The target is an RNase H type-1 domain-containing protein from Triticum.

Target sequence: MWVKPPINCYKLNVDAAFFEDGTGAAAAILRNNRGEALAGASWLLHHLLDSTTAEAVAIQRGLELVEGLGCHQVIVESDSLEVIQACNGVIEIWSPYTAILADCFQKSYRIGVVSFTHCLREANRLAHNLARHSFNLNTTLVWDGDPPSFLLSDIVDDVTLI

Starting minibinder sequence: MMDQAEKFFGLMTKMFLGMAPSINSPDNTEEEREEKLEHLLLFLRNFVNFLEDFLEELEREREREQ

Predicted structure:
């Protein structure tokens, strides 16, 4: 179950799809404390090493989106336990995505207060569906304001489900 | 603020300490070593950018006190 962020805080849900040919897609969706999807984006990805790298790219691109919007307190949420643990200092060996995470930390510092939280896949369905939509249709999306109509039922479900 | 700067400085330092020994591993092929070095250079650029942002904030606070 997706949980609303606290008042004056925003939640950035990210997800990435990765396929063995190195292609995929990333998505990021920014929601306020009422669960309104104020902004979001998706990207087509190529030359990906693995799924964890794809998820790190999703975080990076999501933070770039937020950086342009003037939000100062953000919870980044991903269903990738490995990448979230790395963001929180559980890094035991060299990983190809560490340079990407360093960029994420620099952007997080510019934003203000950023935390990184793991969630279950069921709580990340909106980001998952956006990434899959963009990959399947070979398209990208960006919005700032009213979200795309195909996401509206998922947005409503996240704030009304028990 | 200093809390967020300390947090991210600590995280990036920890990442560096994990990356540097891996480059010198005798198990690396020449190609693998070059790839790891490229990633280290990108990592360091991002670390420098963070430190520059932090330095600018400290300078602004010092100027505000004058």
């Amino acid at each position: 179950m997706w949980v609303k962020p606290p008042i004056n805080c925003y939640k950035l849900n990210v997800d990435a799809a990765f396929f063995e040919d190195g292609t995929g897609a990333a998505a990021a969706i920014l929601r306020n404390n009422r669960g309104e999807a104020l902004a979001g984006a998706s990207w087509l990805l190529h030359h990906l090493l693995d799924s964890t790298t794809a998820e790190a790219v999703a975080i990076q691109r999501g933070l770039e989106l937020v950086e342009g919007l003037g939000c100062h307190q953000v919870i980044v949420e991903s269903d990738s336990l490995e990448v979230i643990q790395a963001c929180n200092g559980v890094i035991e060996i060299w990983s190809p995505y560490t340079a990407i995470l360093a960029d994420c930390f620099q952007k997080s510092y510019r934003i203000g207060v950023v935390s990184f939280t793991h969630c279950l896949r069921e709580a990340n369905r909106l980001a998952h569906n956006l990434a899959r939509h963009s990959f399947n249709l070979n398209t990208t999306l960006v919005w700032d304001g009213d979200p795309p109509s195909f996401l509206l039922s998922d947005i409503v479900d996240d704030v009304t489900l028990i | 603020m200093m809390d967020q700067a300390e947090k991210f400085f600590g995280l990036m330092t920890k990442m560096f300490l994990g990356m540097a020994p891996s480059i010198n591993s005798p198990d690396n092929t020449e190609e693998e070593r070059e790839e790891k070095l490229e990633h280290l250079l990108l990592f360091l650029r991002n670390f420098v950018n963070f430190l520059e942002d932090f330095l600018e904030e400290l300078e602004r606070e010092r100027e505000r006190e004058q």

All structures and binding changes here are computational predictions, not laboratory measurements.

Problem: Does Lys14Leu, in the first helix of the starting binder, sacrifice predicted binding strength?

Solution: Yes, a great deal is sacrificed. Lys14 rests against the target's loop residue Gly89 and hydrogen-bonds to its backbone. Leucine has no polar tip for such a bond and finds no lasting contact. The starting design remains the incumbent, the best design so far and the basis for the next step.

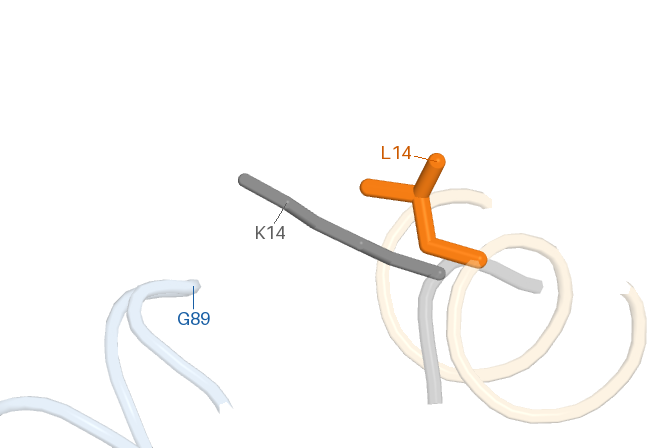
Lys14Leu beside target Gly89, with the old side chain gray, the new one orange and the target blue. Each close-up shows one of several predicted models, with close polar atoms joined by dashes; the discussion ignores those that don't recur across predictions.

Problem: Does the Asp53Glu variant, altered in the second helix, outperform the incumbent in predicted binding?

Solution: No, it underperforms. Asp53 hydrogen-bonds to target Gln106 and forms a salt bridge with target Arg110. Glutamate still lies against the target's Tyr109 and Arg110 but loses the polar interactions. The charge is unchanged, so the extra carbon probably misplaces the carboxylate.

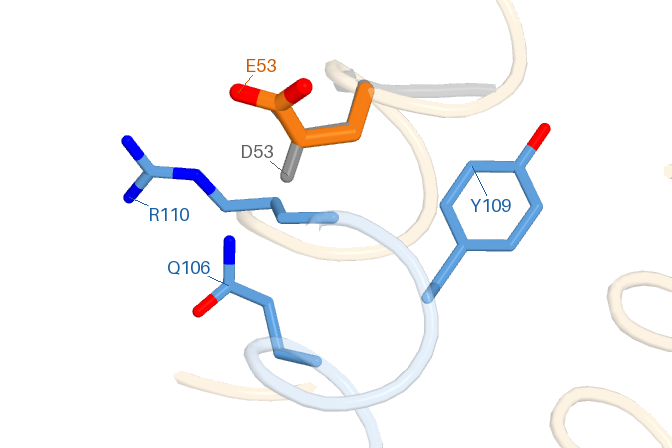
Asp53Glu with target Gln106, Tyr109 and Arg110.

Problem: Gain, loss or no change in predicted binding from Lys14Tyr?

Solution: A large loss. Tyrosine leans on target Ile91 but gives up the hydrogen bond to Gly89. As with leucine, hydrophobic bulk seems a poor substitute for an amine that reaches the target's backbone.

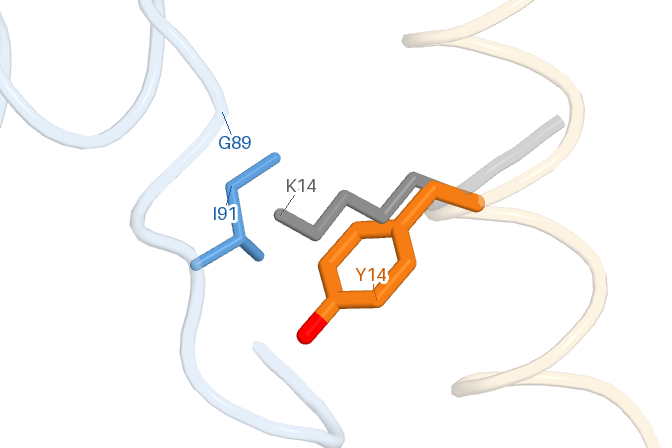
Lys14Tyr with target Gly89 and Ile91.

Problem: Determine whether predicted binding rises after His39Lys, in the second helix.

Solution: No, it falls. His39 sits against the target's loop residues Trp94 and Pro96, while lysine keeps only Trp94. The long, flexible chain may fit beside the proline less well than a compact side chain does.

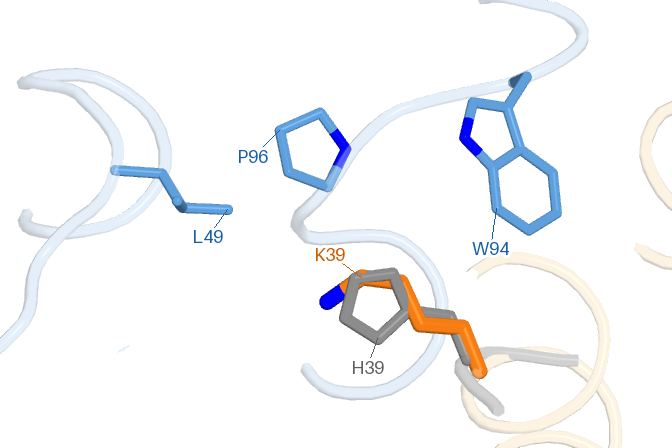
His39Lys with target Leu49, Trp94 and Pro96.

Problem: Do Lys14Glu, Asp53Leu and Glu57Met together sacrifice predicted binding strength?

Solution: Yes, heavily. Glu14 cannot donate a hydrogen bond to target Gly89 and loses touch with it. Leu53 stays against target Tyr109 and Arg110 without aspartate's polar interactions, and Met57 only grazes Tyr109, as glutamate does. The binder's Gln4, Lys7 and Leu11 also lose contacts, and no single mutation can be blamed.

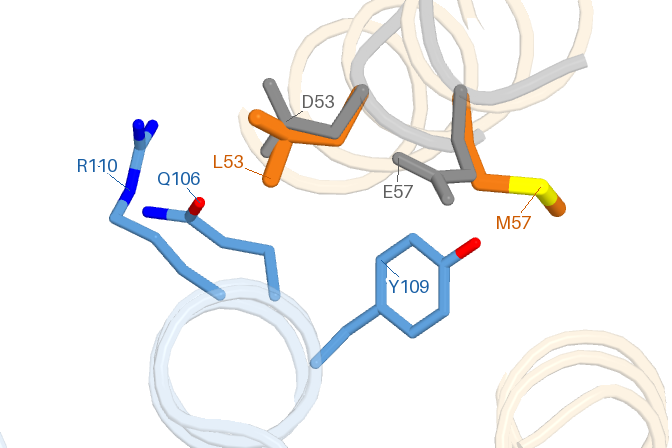
Asp53Leu and Glu57Met with target Gln106, Tyr109 and Arg110.

Problem: Does the Leu11Met variant, altered in the first helix, outperform the incumbent in predicted binding?

Solution: No, it underperforms. Methionine keeps leucine's contacts with target Asn88 and Phe105 and also reaches Cys87, while the binder's Lys14 stops packing against Gly89. These small shifts do not clearly explain the decline.

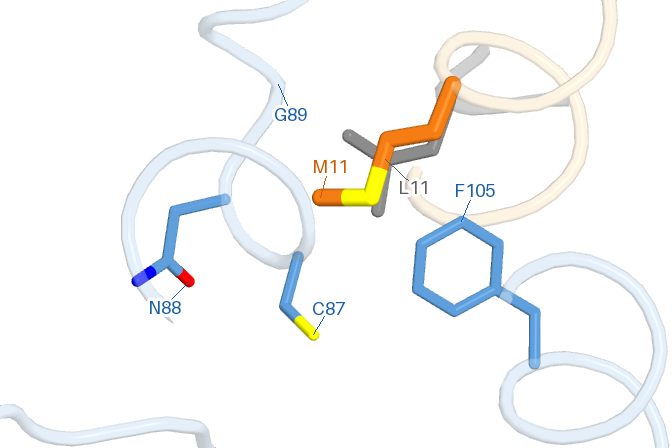
Leu11Met with target Cys87, Asn88, Gly89 and Phe105.

Problem: Gain, loss or no change in predicted binding from Phe8Leu, Met15Ile and Phe50Leu?

Solution: A large loss, with no reliable bound structure. In the incumbent, Phe8 nestles among target Phe105, Ser108, Tyr109 and Phe116, Met15 spans Ile91, Thr98, Leu101 and Phe105, and Phe50 covers Gln106 and Tyr109. Removing the rings and shortening methionine's reach may underfill this largely hydrophobic surface.

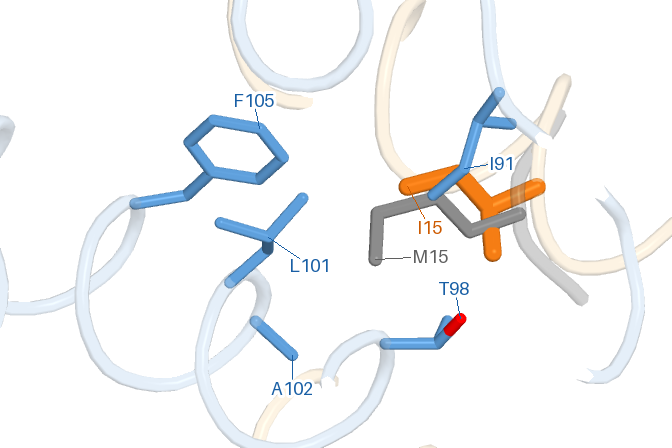
Met15Ile with target Ile91, Thr98, Leu101, Ala102 and Phe105.

Problem: Determine whether predicted binding rises after Ala5Gly, Leu11Val and Leu42Gln.

Solution: No, it stays about flat. Gly5 retains little of alanine's contact with target Tyr109. Val11 keeps target Phe105 and exchanges Asn88 for Gly89, while Gln42 meets target Ala99 as leucine does. These positions seem to have some latitude, though opposing effects could cancel. The incumbent stays.

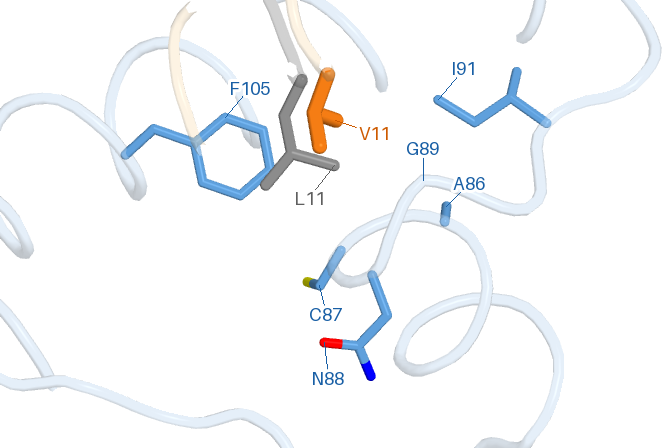
Leu11Val with the target's Ala86 through Gly89, Ile91 and Phe105.

Problem: Do Lys7Gln, Phe8Ile and Asp53Arg sacrifice predicted binding strength?

Solution: Yes, by a wide margin. Gln7 drops lysine's hydrogen bond to the backbone of target Val114, in a strand. Ile8 keeps only Tyr109 from the pocket that phenylalanine fills. Arg53 loses aspartate's polar interactions and brings positive charge up to target Arg110. Any of these could hurt.

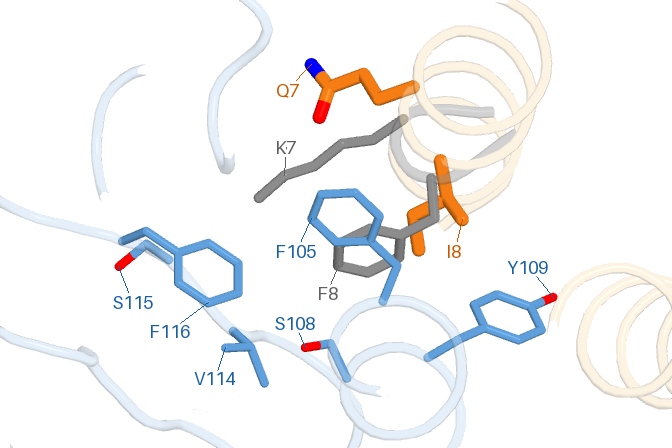
Phe8Ile and Lys7Gln with target Phe105, Ser108, Tyr109, Val114, Ser115 and Phe116.

Problem: Does the variant with Gln4Met, Ala5Leu and Met15Ile outperform the incumbent in predicted binding?

Solution: No, it falls far behind, and its placement on the target is uncertain. In the incumbent, Gln4 touches target Val113 and Ala5 abuts target Tyr109. Leucine might crowd that tyrosine, or isoleucine might fit poorly in Met15's place, but this step cannot separate the causes.

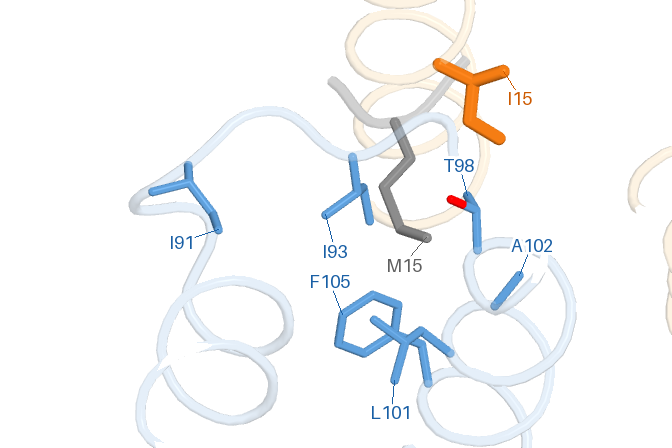
Met15Ile with target Ile91, Ile93, Thr98, Leu101, Ala102 and Phe105.

Problem: Gain, loss or no change in predicted binding from Leu42Tyr, Phe43Leu and Phe54Leu?

Solution: A large loss, without a trustworthy model of the complex. Originally, Leu42 and Phe43 meet target Ala99, Phe43 also covers Ala102, and Phe54 lies against Tyr109. Small alanines let a broad ring approach the target's helix closely, and these substitutions may spoil that fit or the aromatic contact with Tyr109.

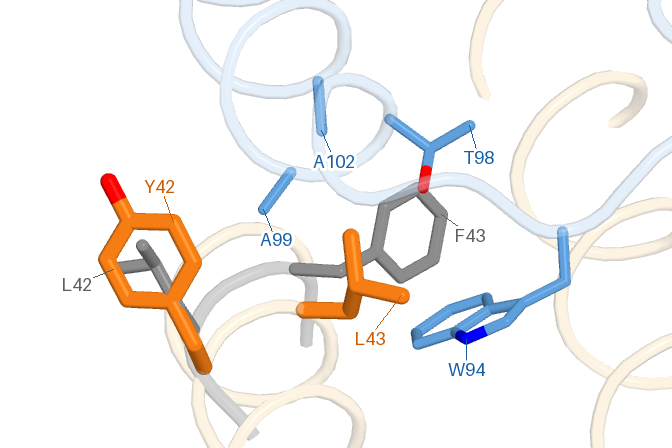
Phe43Leu and Leu42Tyr with target Trp94, Thr98, Ala99 and Ala102.

Problem: Determine whether predicted binding rises after Leu11His.

Solution: No, it stays about level. Histidine keeps target Asn88 and Phe105, adds Gly89 and hydrogen-bonds to the backbone of Cys87, while the binder's Lys14 loses its packing against Gly89. The site evidently tolerates polarity, but the new bond brings no net benefit and the incumbent is retained.

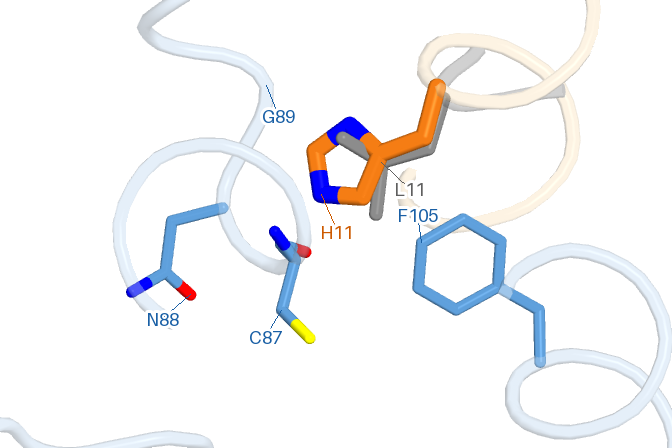
Leu11His with target Cys87, Asn88, Gly89 and Phe105.

Problem: Do Phe43Tyr, Asn46Asp and Phe50Ile sacrifice predicted binding strength?

Solution: Yes, severely, and no dependable binding arrangement emerges. Asn46 hydrogen-bonds to the backbone of target Ala99 and touches Ala102 and Asp103. Aspartate cannot donate that bond and may repel Asp103. Tyr43 adds a hydroxyl near the target's alanines, and Ile50 removes a ring from Tyr109, so the cause is unresolved.

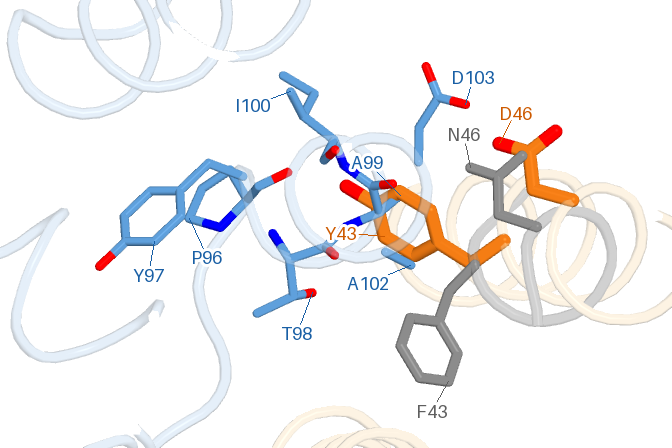
Phe43Tyr and Asn46Asp laid onto the incumbent's pose, with the target's Pro96 through Ile100, Ala102 and Asp103.

Problem: Does the variant with Ala5Leu, Leu11Met and Phe50Leu outperform the incumbent in predicted binding?

Solution: No, it does much worse and cannot be placed with confidence. Leu11Met is already unfavorable alone. The other mutations enlarge Ala5 and shrink Phe50, which both touch target Tyr109, and may disturb the fit around that ring.

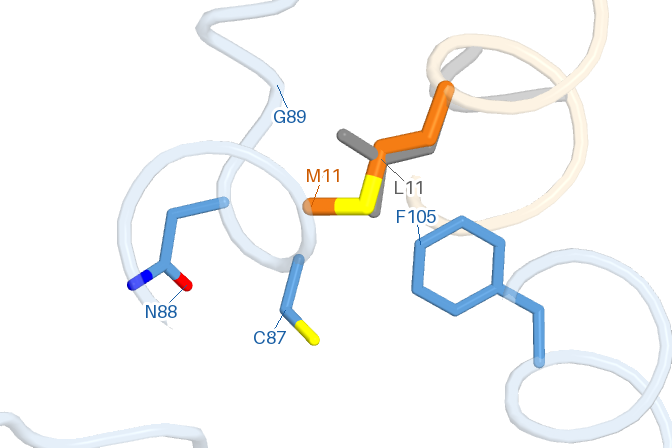
Leu11Met with target Cys87, Asn88, Gly89 and Phe105.

Problem: Gain, loss or no change in predicted binding from Asn46Ser?

Solution: A gain. Serine keeps target Ala102 but gives up the hydrogen bond to Ala99 and the contact with Asp103. Elsewhere, the binder's Met12 now reaches target Gln106, and its Leu42 leaves Ala99. A smaller side chain may let the helices settle together more comfortably, outweighing the lost bond. This variant becomes the incumbent.

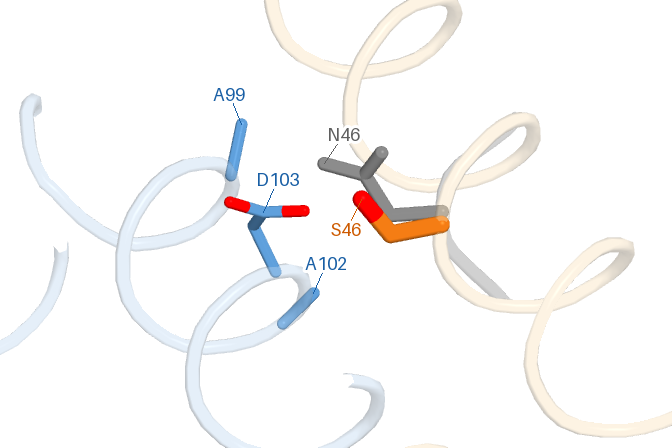
Asn46Ser with target Ala99, Ala102 and Asp103.

Problem: Determine whether predicted binding rises after Phe50Tyr, Phe54Tyr and Glu57Arg.

Solution: No, it falls sharply. The tyrosines keep the phenylalanines' contacts, Tyr50 with target Gln106 and Tyr109, and Tyr54 with Tyr109. Arg57 gains a hydrogen bond to Tyr109, but the binder's Lys7 loses its bond to target Val114. The contacts hardly account for such a drop, though burying the new hydroxyls could be costly.

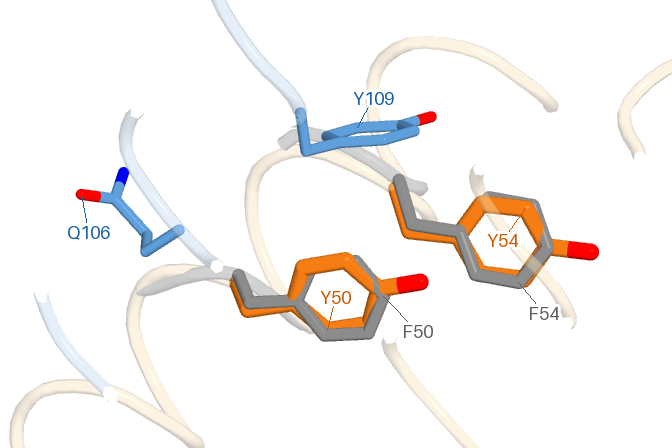
Phe50Tyr and Phe54Tyr with target Gln106 and Tyr109.

Problem: Do Met1Ser, Leu11Ile and His39Asn sacrifice predicted binding strength?

Solution: No, predicted strength improves. Asn39 trades histidine's contact with target Trp94 for hydrogen bonds to Thr98 and the backbone of Pro96, which its short amide seems well suited to reach. Ile11 keeps target Asn88 and Phe105 and adds Gly89. Ser1, at the binder's tip, only brushes target Tyr109, as methionine does. The binder's Phe8 also picks up target Phe116, and its Glu57 hydrogen-bonds to Tyr109. The credit cannot be divided, and all three mutations join Ser46 in the new incumbent.

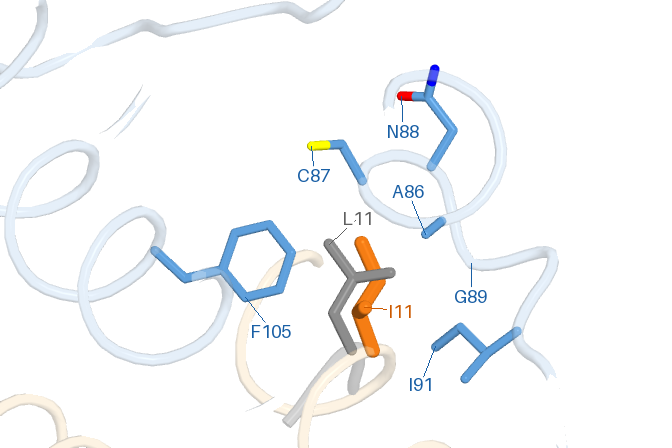
Leu11Ile with the target's Ala86 through Gly89, Ile91 and Phe105.

Problem: Does the variant with Ser1Tyr, Ala5Tyr and Ser46Gln outperform the incumbent in predicted binding?

Solution: No, it underperforms badly. Tyr1 reaches target Gly112 and Val113, Tyr5 keeps alanine's contact with Tyr109, and Gln46 touches Asp103 as well as Ala102. However, the binder's Phe8 loses Tyr109 and its Asn39 loses the bond to Pro96. The added bulk may push established contacts out of position.

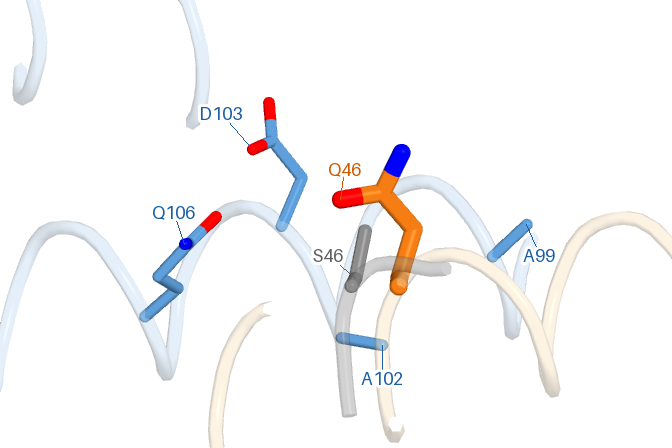
Ser46Gln with target Ala99, Ala102, Asp103 and Gln106.

Problem: Gain, loss or no change in predicted binding from Phe43Arg?

Solution: A large loss, leaving no credible bound structure. Phe43 covers target Ala99 and Ala102, whose methyl groups offer nothing to a charge. Arginine probably forfeits that hydrophobic fit and is costly to bury.

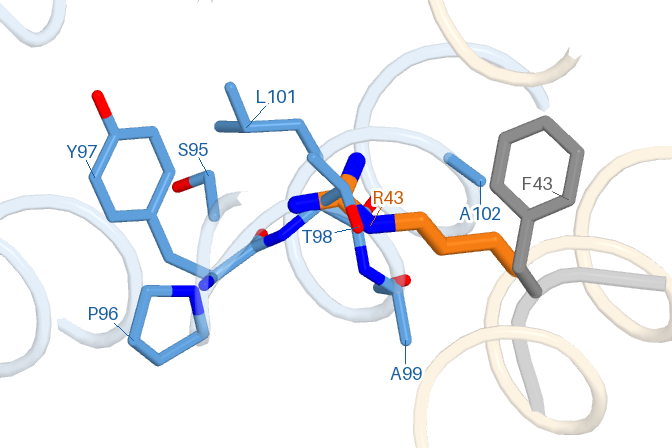
Phe43Arg laid onto the incumbent's pose, with the target's Ser95 through Ala99, Leu101 and Ala102.

The best design overall carries Met1Ser, Leu11Ile, His39Asn and Asn46Ser. It is predicted to bind better than the start, and its interface is modelled with confidence.

Final sequence: SMDQAEKFFGIMTKMFLGMAPSINSPDNTEEEREEKLENLLLFLRSFVNFLEDFLEELEREREREQ

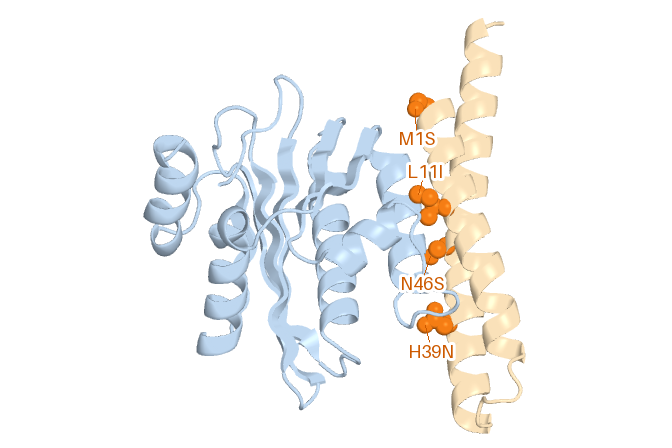
The final complex, with the target pale blue, the binder pale orange and the side chains that differ from the start as orange spheres.

The predictions favor a binder that covers the target's helix from Ala99 to Tyr109 with well-fitted hydrophobic side chains. Binder Phe8 and Met15 surround target Phe105, Phe43 covers the alanines, and Phe50 and Phe54 meet Tyr109. Every variant that replaces one of these fares much worse, although only Phe43 is changed alone.

Around this core, the predictions favor precisely placed polar groups on the binder: Lys14 for the backbone of target Gly89, Asp53 beside Gln106 and Arg110, and, less certainly, Lys7 for the backbone of Val114 and Asn39 for Pro96 and Thr98. Binder position 46 does best with a small serine. Position 11 accepts isoleucine, leucine, valine or histidine in the combinations tried, but does worse with methionine.

They disfavor replacing Lys14, lengthening Asp53, and putting lysine at position 39 or arginine at position 43. Bulk at position 5 and hydroxyls on the core rings are also suspect, though that evidence comes only from combined mutations.